# Substitutions in a minibinder against 8 protein

A tyrosine stands on one of the target's helices, offering a ring to lean against and a hydroxyl for hydrogen bonding. The target is 8 protein, and its proposed partner is a helical minibinder of 91 residues. Every structure and outcome here is a computed prediction, untested by experiment.

Target sequence: MTFGEMAGYTKRFHEIMQLDDQQLRSERLGNLMSDMEVRYQIPIFNKADFNQKNPHVFYLYRAVSQARSL

Starting binder: MIFKELIEIFREIEGKPPEEREKIFREVAEIAEKQPPEYATALSAFFVALLYVAYGLPRKELIRSFLEEARDAIEKPGEKEDLLELIEEIN

Predicted complex (target, then binder):
């Protein structure tokens, strides 16, 4: 993932966060996380080696995940 | 260095219209892409903190946590101190 790709995902994230329904937002953010998991092969268990080699993926994925409870 | 410029952007982005915020994200991404790889972790953490602020997400603790991770990843003491000042502004 490049910073340009990271910026592209923020547009989709932003559009989801404009929805009024928290349950719907959480569902759509989950779909976004699933798309990232497939595209960047994010491991099922948190692995420090993967996170260190892929900080863009790691931080964006965490940011999306944590927004689900907002 | 680069964190002084990025921190000013961070402080000002809440005052920007939504369409201008998206352009700012792309500009920040372009600046970040040009930096040496040792900055990658710090810039990634900073970028997602900026994301939270720009979209008005109400989790100051998460914003602070991401900025603290960015600070911890910075090697240069001067840049660490600049980022610490920003973190202390978040209550």
């Amino acid at each position: 993932m490049t910073f340009g790709e990271m910026a592209g995902y923020t547009k989709r994230f932003h559009e989801i966060m404009q929805l009024d329904d928290q349950q719907l937002r959480s569902e759509r953010l989950g779909n976004l996380m699933s798309d990232m998991e497939v595209r960047y092969q994010i491991p099922i268990f948190n692995k420090a080696d993967f996170n260190q080699k892929n900080p863009h993926v790691f931080y964006l994925y965490r940011a999306v995940s944590q927004a689900r409870s907002l | 260095m680069i964190f002084k410029e990025l921190i000013e952007i961070f402080r000002e982005i809440e005052g920007k219209p939504p369409e201008e915020r998206e352009k700012i994200f792309r500009e920040v991404a372009e600046i970040a892409e040009k930096q040496p790889p040792e900055y990658a972790t710090a810039l990634s953490a900073f970028f997602v903190a900026l994301l939270y602020v720009a979209y008005g997400l109400p989790r100051k603790e998460l914003i602070r946590s991401f900025l603290e991770e960015a600070r911890d990843a910075i090697e240069k003491p001067g840049e660490k101190e600049d980022l610490l000042e920003l973190i202390e502004e978040i209550n």

Every substitution is made in the binder, and each trial is compared with the working design, the best one so far.

## Histidine in place of Phe47, lysine in place of Pro58

Phe47, on helix 3, rests against target Met6, Ala7 and Thr10, while Pro58, in a loop, has no lasting contact. How does this pair look for binding? Poor: predicted binding deteriorates, and both are dropped.

His47 trades that patch for a hydrogen bond to target His56, and Lys58 stays clear. Lost nonpolar contact is a plausible cause, though the two effects cannot be separated.

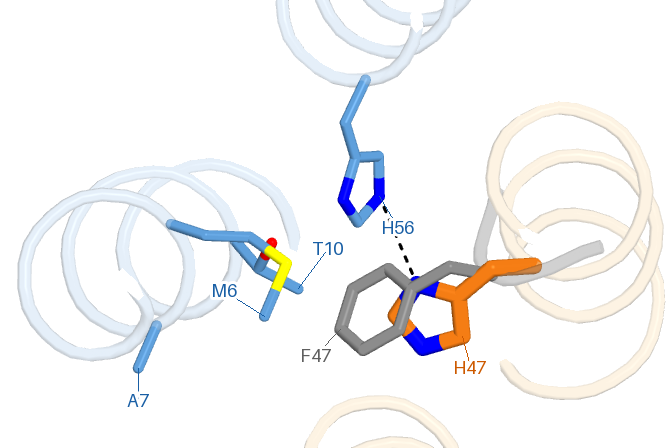
Histidine in place of Phe47 near target Met6, Ala7, Thr10 and His56, with the old side chain gray, the new one orange and target residues blue. Only one of the repeated predictions is pictured each time, with dashes for its possible hydrogen bonds; the text follows the consensus of the predictions, so the two can differ.

## Glutamine in place of Leu57

Leu57, in the loop after helix 3, touches target Phe13, Met17 and Leu70. Should we prioritize glutamine here? Yes: predicted binding rises, and Gln57 joins the working design.

Of those partners, glutamine keeps only Leu70. A polar side chain may suit a partly exposed loop, but the contacts do not explain the gain.

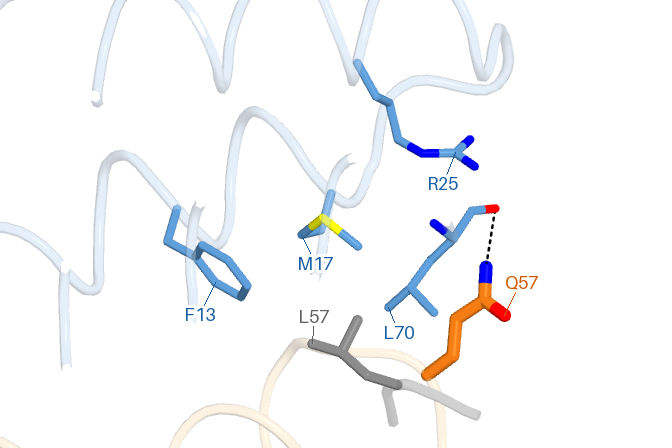
Glutamine in place of Leu57, with target Phe13, Met17 and Leu70.

## Glutamine in place of Glu69

Glu69, on helix 4, lies against target Tyr59, hydrogen bonds to it and forms a salt bridge with target Arg62. Is glutamine deleterious? Yes, severely so in the prediction, and Glu69 stays.

The variant cannot be placed reliably on the target. Glutamine has nearly the same shape but no charge, which suggests that the salt bridge matters.

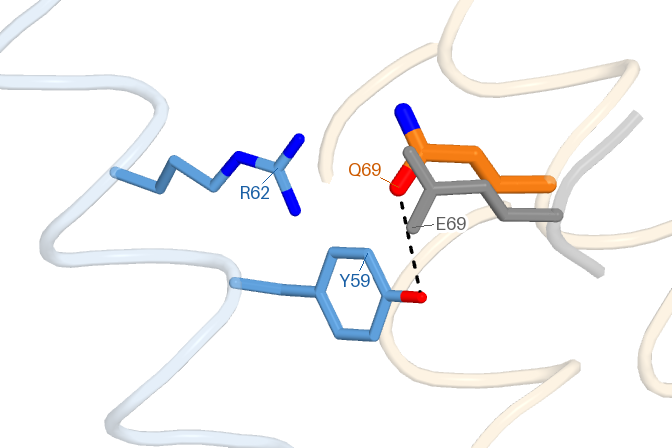
Glutamine in place of Glu69, with target Tyr59 and Arg62.

## Lysine in place of Ser44

Ser44, on helix 3, nestles against target Pro55 and Tyr59 and hydrogen bonds to the backbone of target His56. Would lysine be a gain or a loss? A large predicted loss, so serine remains.

No trustworthy arrangement of the complex emerges. A long, charged side chain probably cannot fit where serine comes so close to the target's backbone.

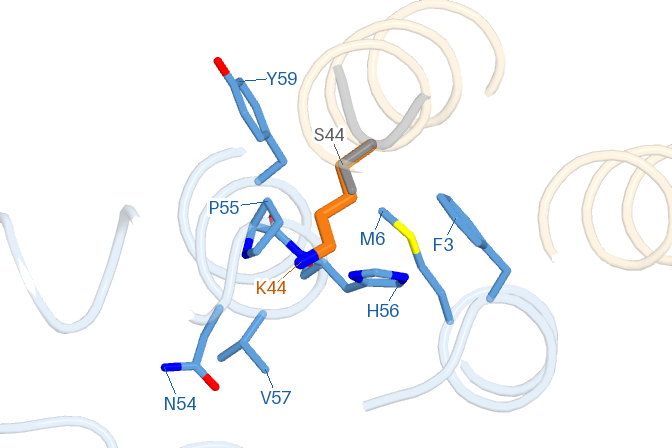
Lysine in place of Ser44, laid onto the earlier design's pose, with target Pro55, His56 and Tyr59.

## Methionine in place of Phe66

Phe66, on helix 4, sits against target Tyr59 and Ala63. Is the methionine variant predicted to be the better binder? No, it is predicted far worse and is set aside.

Its position on the target is uncertain. Methionine is also nonpolar, so the missing feature may be the broad, rigid ring.

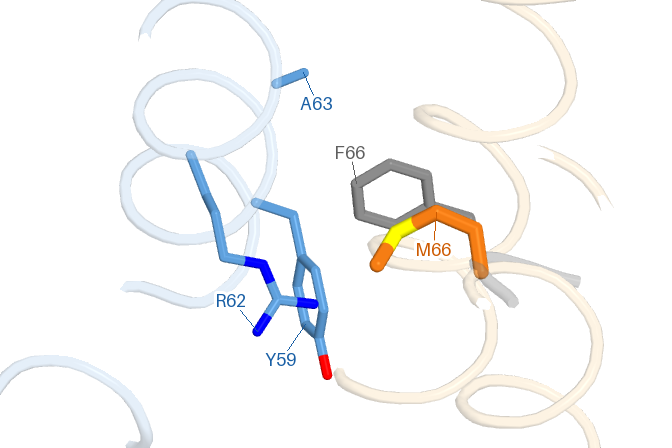
Methionine in place of Phe66, with target Tyr59, Arg62 and Ala63.

## Glycine in place of Leu51

Leu51, on helix 3, touches target Thr10 and Phe13. Which way does affinity move with glycine? Upward in the prediction, and Gly51 is carried forward.

The backbone at Gly51 hydrogen bonds to target His14. On helix 2, binder Glu22 gains a salt bridge with target Lys11, and binder Phe25 reaches target Ala7, while helix 3 loses contacts with target Ala63. Glycine usually destabilizes a helix, but removing bulk here seems to let the binder settle differently.

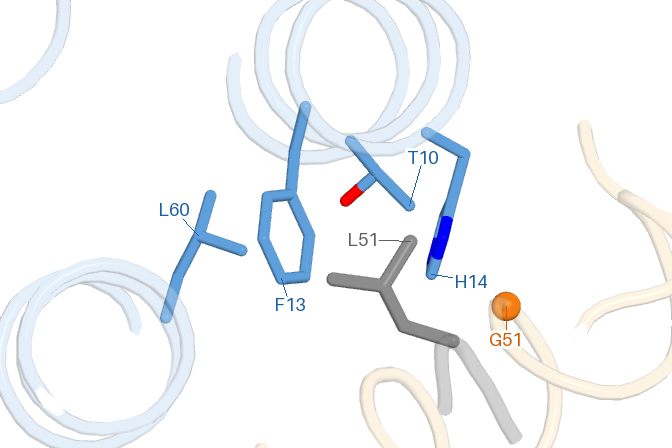
Glycine in place of Leu51, with target Thr10, Phe13 and His14.

## Arginine in place of Glu22, methionine in place of Ala32

Both lie on helix 2, where Glu22 pairs with target Lys11 and Ala32 touches target Phe3. How do these substitutions look? Unremarkable: predicted binding is about the same, and neither is kept.

Arg22 gives up the salt bridge and only grazes target Gln18, while Met32 still meets Phe3. The bridge may be dispensable, or the two changes may offset each other.

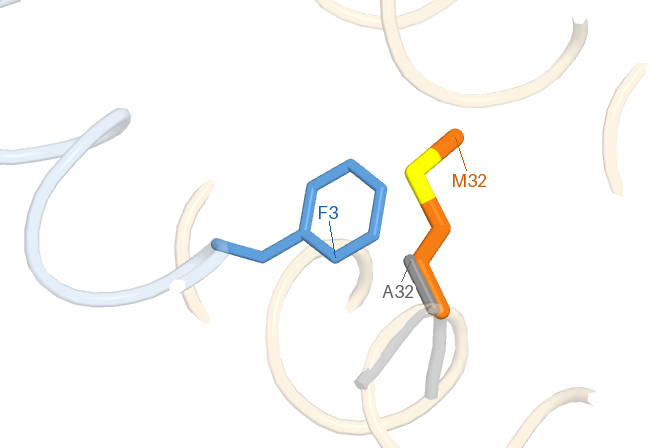
Methionine in place of Ala32, with target Phe3.

## Glutamate in place of Ala29

Ala29, on helix 2, also rests against target Phe3. Does glutamate deserve priority? No: predicted binding falls sharply, and alanine stays.

Glu29 keeps Phe3 and adds a hydrogen bond to the backbone of target Gly4, while binder Glu33 loses touch with target Thr2. The new bond probably cannot repay the cost of crowding a charge beside an aromatic ring.

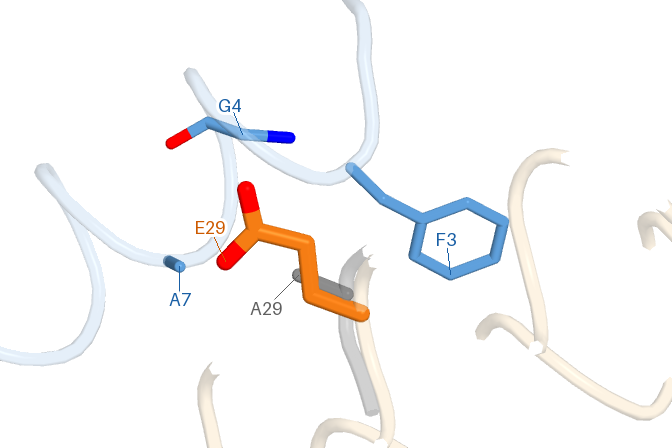
Glutamate in place of Ala29, with target Phe3, Gly4 and Ala7.

## Glutamine in place of Phe25, tryptophan in place of Arg26

On helix 2, Phe25 covers target Ala7 and Thr10, and Arg26 sits near the like charge of target Lys11. Is this pair deleterious? Yes, predicted binding is weaker, and both are discarded.

Trp26 spreads over target Gly4, Ala7 and Gly8, but Gln25 merely brushes Thr10. Either the lost ring or the added bulk could be responsible.

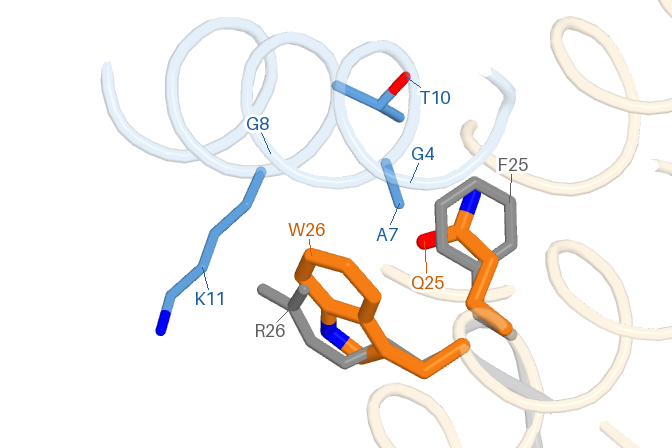
Glutamine in place of Phe25 and tryptophan in place of Arg26, with target Gly4, Ala7, Gly8, Thr10 and Lys11.

## Glutamate in place of Ser65, tyrosine in place of Phe66

On helix 4, Ser65 has no lasting partner, while Phe66 meets target Tyr59 and Ala63. Would these changes be a gain or a loss? A predicted gain, and both enter the working design.

Glu65 forms a salt bridge with target Arg62 and a hydrogen bond to target Gln66. Tyr66 keeps the ring's contacts and hydrogen bonds to target Arg62, Gln66 and the backbone of Ala63. The pair appears to satisfy polar groups beside an existing aromatic contact, though neither can be credited alone.

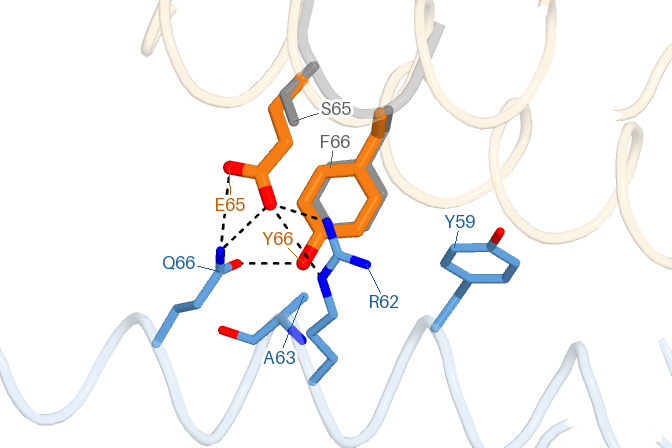
Glutamate in place of Ser65 and tyrosine in place of Phe66, with target Tyr59, Arg62, Ala63 and Gln66.

## Leucine in place of Arg59

The binder's Arg59, in a loop, leans on Leu70, the target's last residue. Is the leucine variant expected to bind better? No, it is predicted comparable, and arginine stays.

Leu59 hardly reaches Leu70, so this peripheral contact probably contributes little.

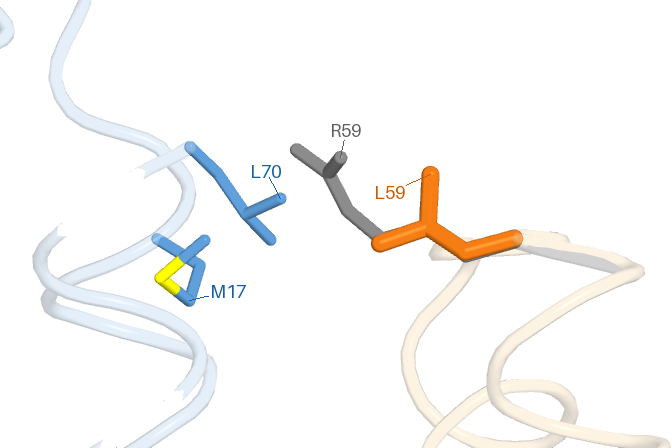
Leucine in place of Arg59, with target Met17 and Leu70.

## Proline in place of Glu65

Glu65 engages target Arg62 and Gln66 from helix 4. Where does affinity go with proline? Steeply downward in the prediction, so glutamate remains.

Pro65 holds neither partner, and binder Tyr66 loses its hydrogen bond to Arg62. Serine was tolerated here without any steady contact, so proline probably does further harm by distorting the helix.

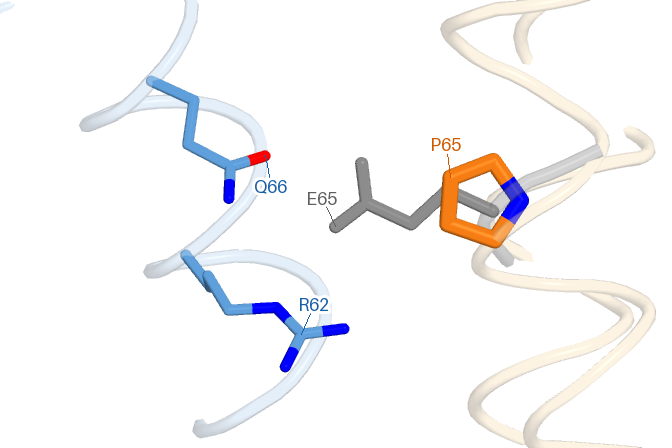
Proline in place of Glu65, with target Arg62 and Gln66.

## Histidine in place of Glu33

Glu33, on helix 2, touches target Thr2 and hydrogen bonds to the backbone of target Phe3. How does histidine look? Poor: modelled binding declines, and Glu33 is retained.

His33 only skims Phe3. Backbone NH groups at the start of a helix favor a negatively charged acceptor, a role histidine probably fills badly.

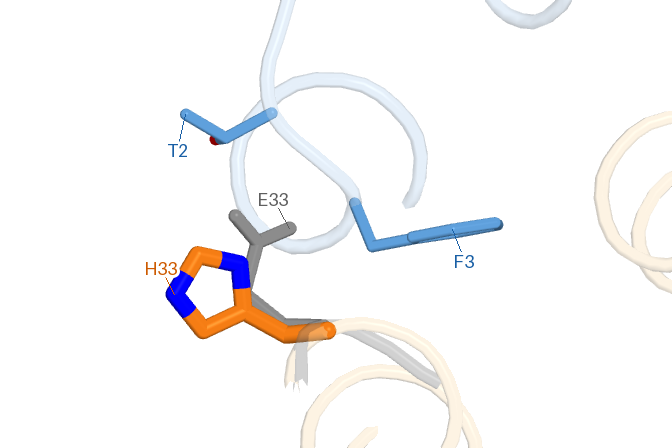
Histidine in place of Glu33, with target Thr2 and Phe3.

## Tyrosine in place of Phe25

Phe25 lies across target Ala7 and Thr10. Should tyrosine go ahead of it? There is no particular reason: predicted binding is essentially unchanged, and phenylalanine stays.

Tyr25 covers the same residues. Its hydroxyl finds no target partner, so the two rings seem to do the same job.

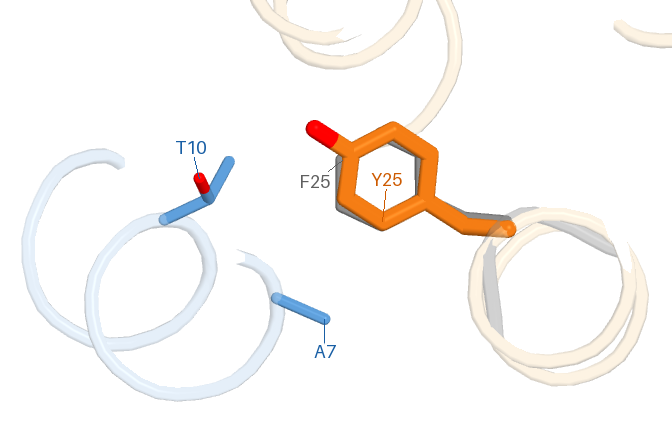
Tyrosine in place of Phe25, with target Ala7 and Thr10.

## Glutamate in place of Arg26

In the current working design, Arg26 touches target Ala7. Is reversing its charge deleterious? No, it is predicted to be about neutral, and the change is not adopted.

Glu26 makes no lasting contact, even with target Lys11 in the vicinity. Neither the charge nor the contact with Ala7 appears to matter much.

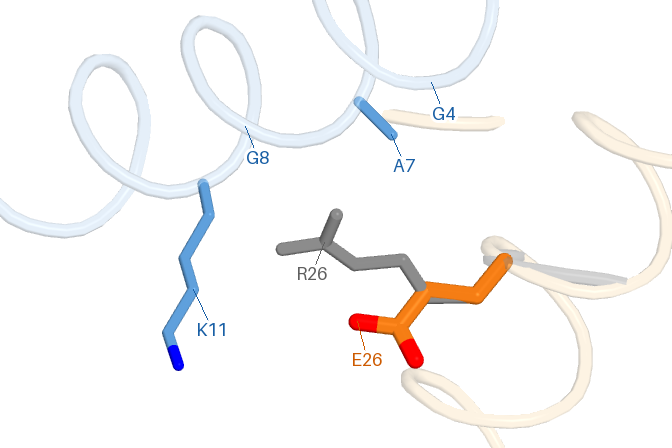
Glutamate in place of Arg26, with target Gly4, Ala7, Gly8 and Lys11.

## Leucine in place of Phe47

Phe47 now spans target Phe3, Met6 and Ala7. Would leucine be a gain or a loss? A predicted loss, so phenylalanine is kept.

Leu47 reaches only Met6, and binder Tyr66 loses its hydrogen bond to target Arg62. As the histidine variant also suggests, this patch seems to need a large nonpolar ring.

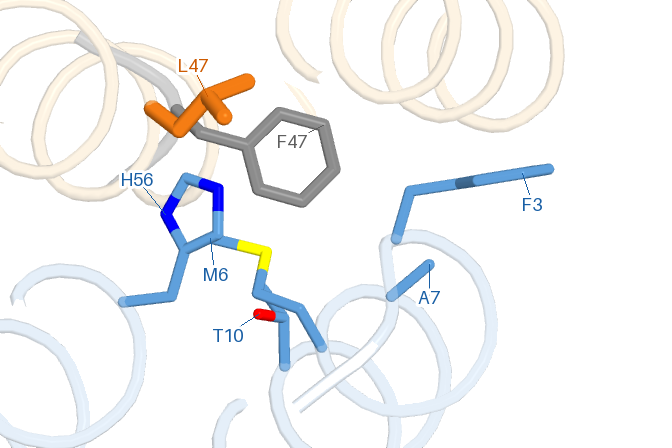
Leucine in place of Phe47, with target Phe3, Met6 and Ala7.

## Leucine in place of Val48

Val48, on helix 3, sits against target Tyr59. Is the leucine variant predicted to bind better? No, it is predicted much worse, and valine stays.

Leu48 adds contact with target Ala63, but binder Gly51 loses its hydrogen bond to target His14, and binder Glu65 its salt bridge with target Arg62. The longer side chain may wedge the surfaces apart.

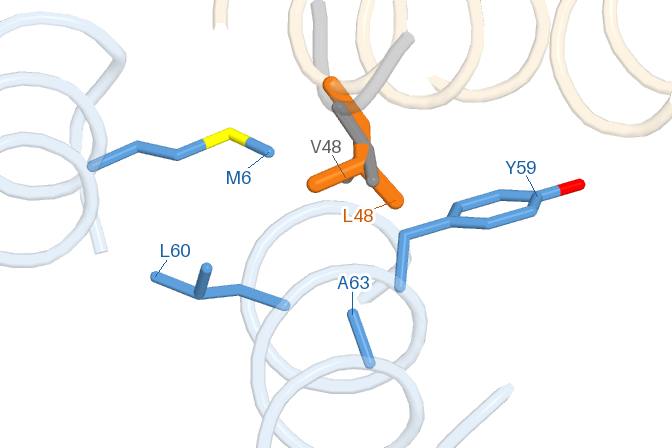
Leucine in place of Val48, with target Tyr59, Leu60 and Ala63.

## The resulting design

The best design carries glycine in place of Leu51, glutamine in place of Leu57, glutamate in place of Ser65 and tyrosine in place of Phe66. It is predicted to bind far better than the starting design, with a confidently modelled interface.

Final binder: MIFKELIEIFREIEGKPPEEREKIFREVAEIAEKQPPEYATALSAFFVALGYVAYGQPRKELIREYLEEARDAIEKPGEKEDLLELIEEIN

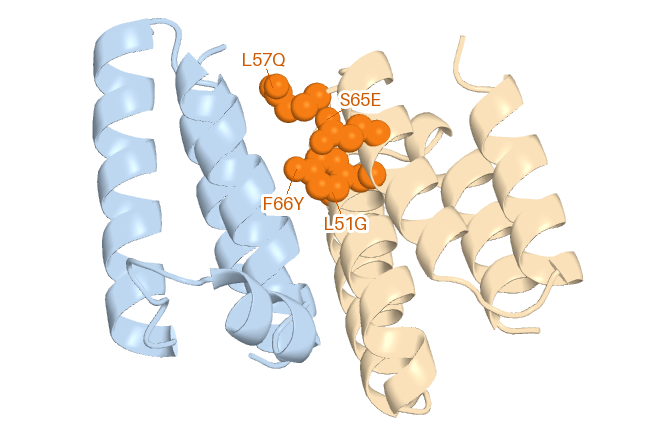
The whole final complex, with the target pale blue, the binder pale orange and side chains that differ from the start as orange spheres.

## What this target wants

Around target Tyr59 and Arg62, the predictions favor binder Glu69 and an aromatic ring at binder position 66, with Tyr66 and Glu65 together doing best. Around target Phe3, they favor the large nonpolar ring of binder Phe47, with binder Glu33 accepting a backbone hydrogen bond.

Where the surfaces come close, they favor small binder side chains: Ala29, Ser44, Val48 and Gly51. Polar glutamine is preferred to leucine at binder position 57, either phenylalanine or tyrosine serves at 25, and positions 26 and 59 look more forgiving.

The predictions argue against long, charged side chains at binder positions 29 and 44, extra bulk at 48, proline at 65 and removing the charge at 69. They give little reason to chase an added contact that disturbs the fit around it.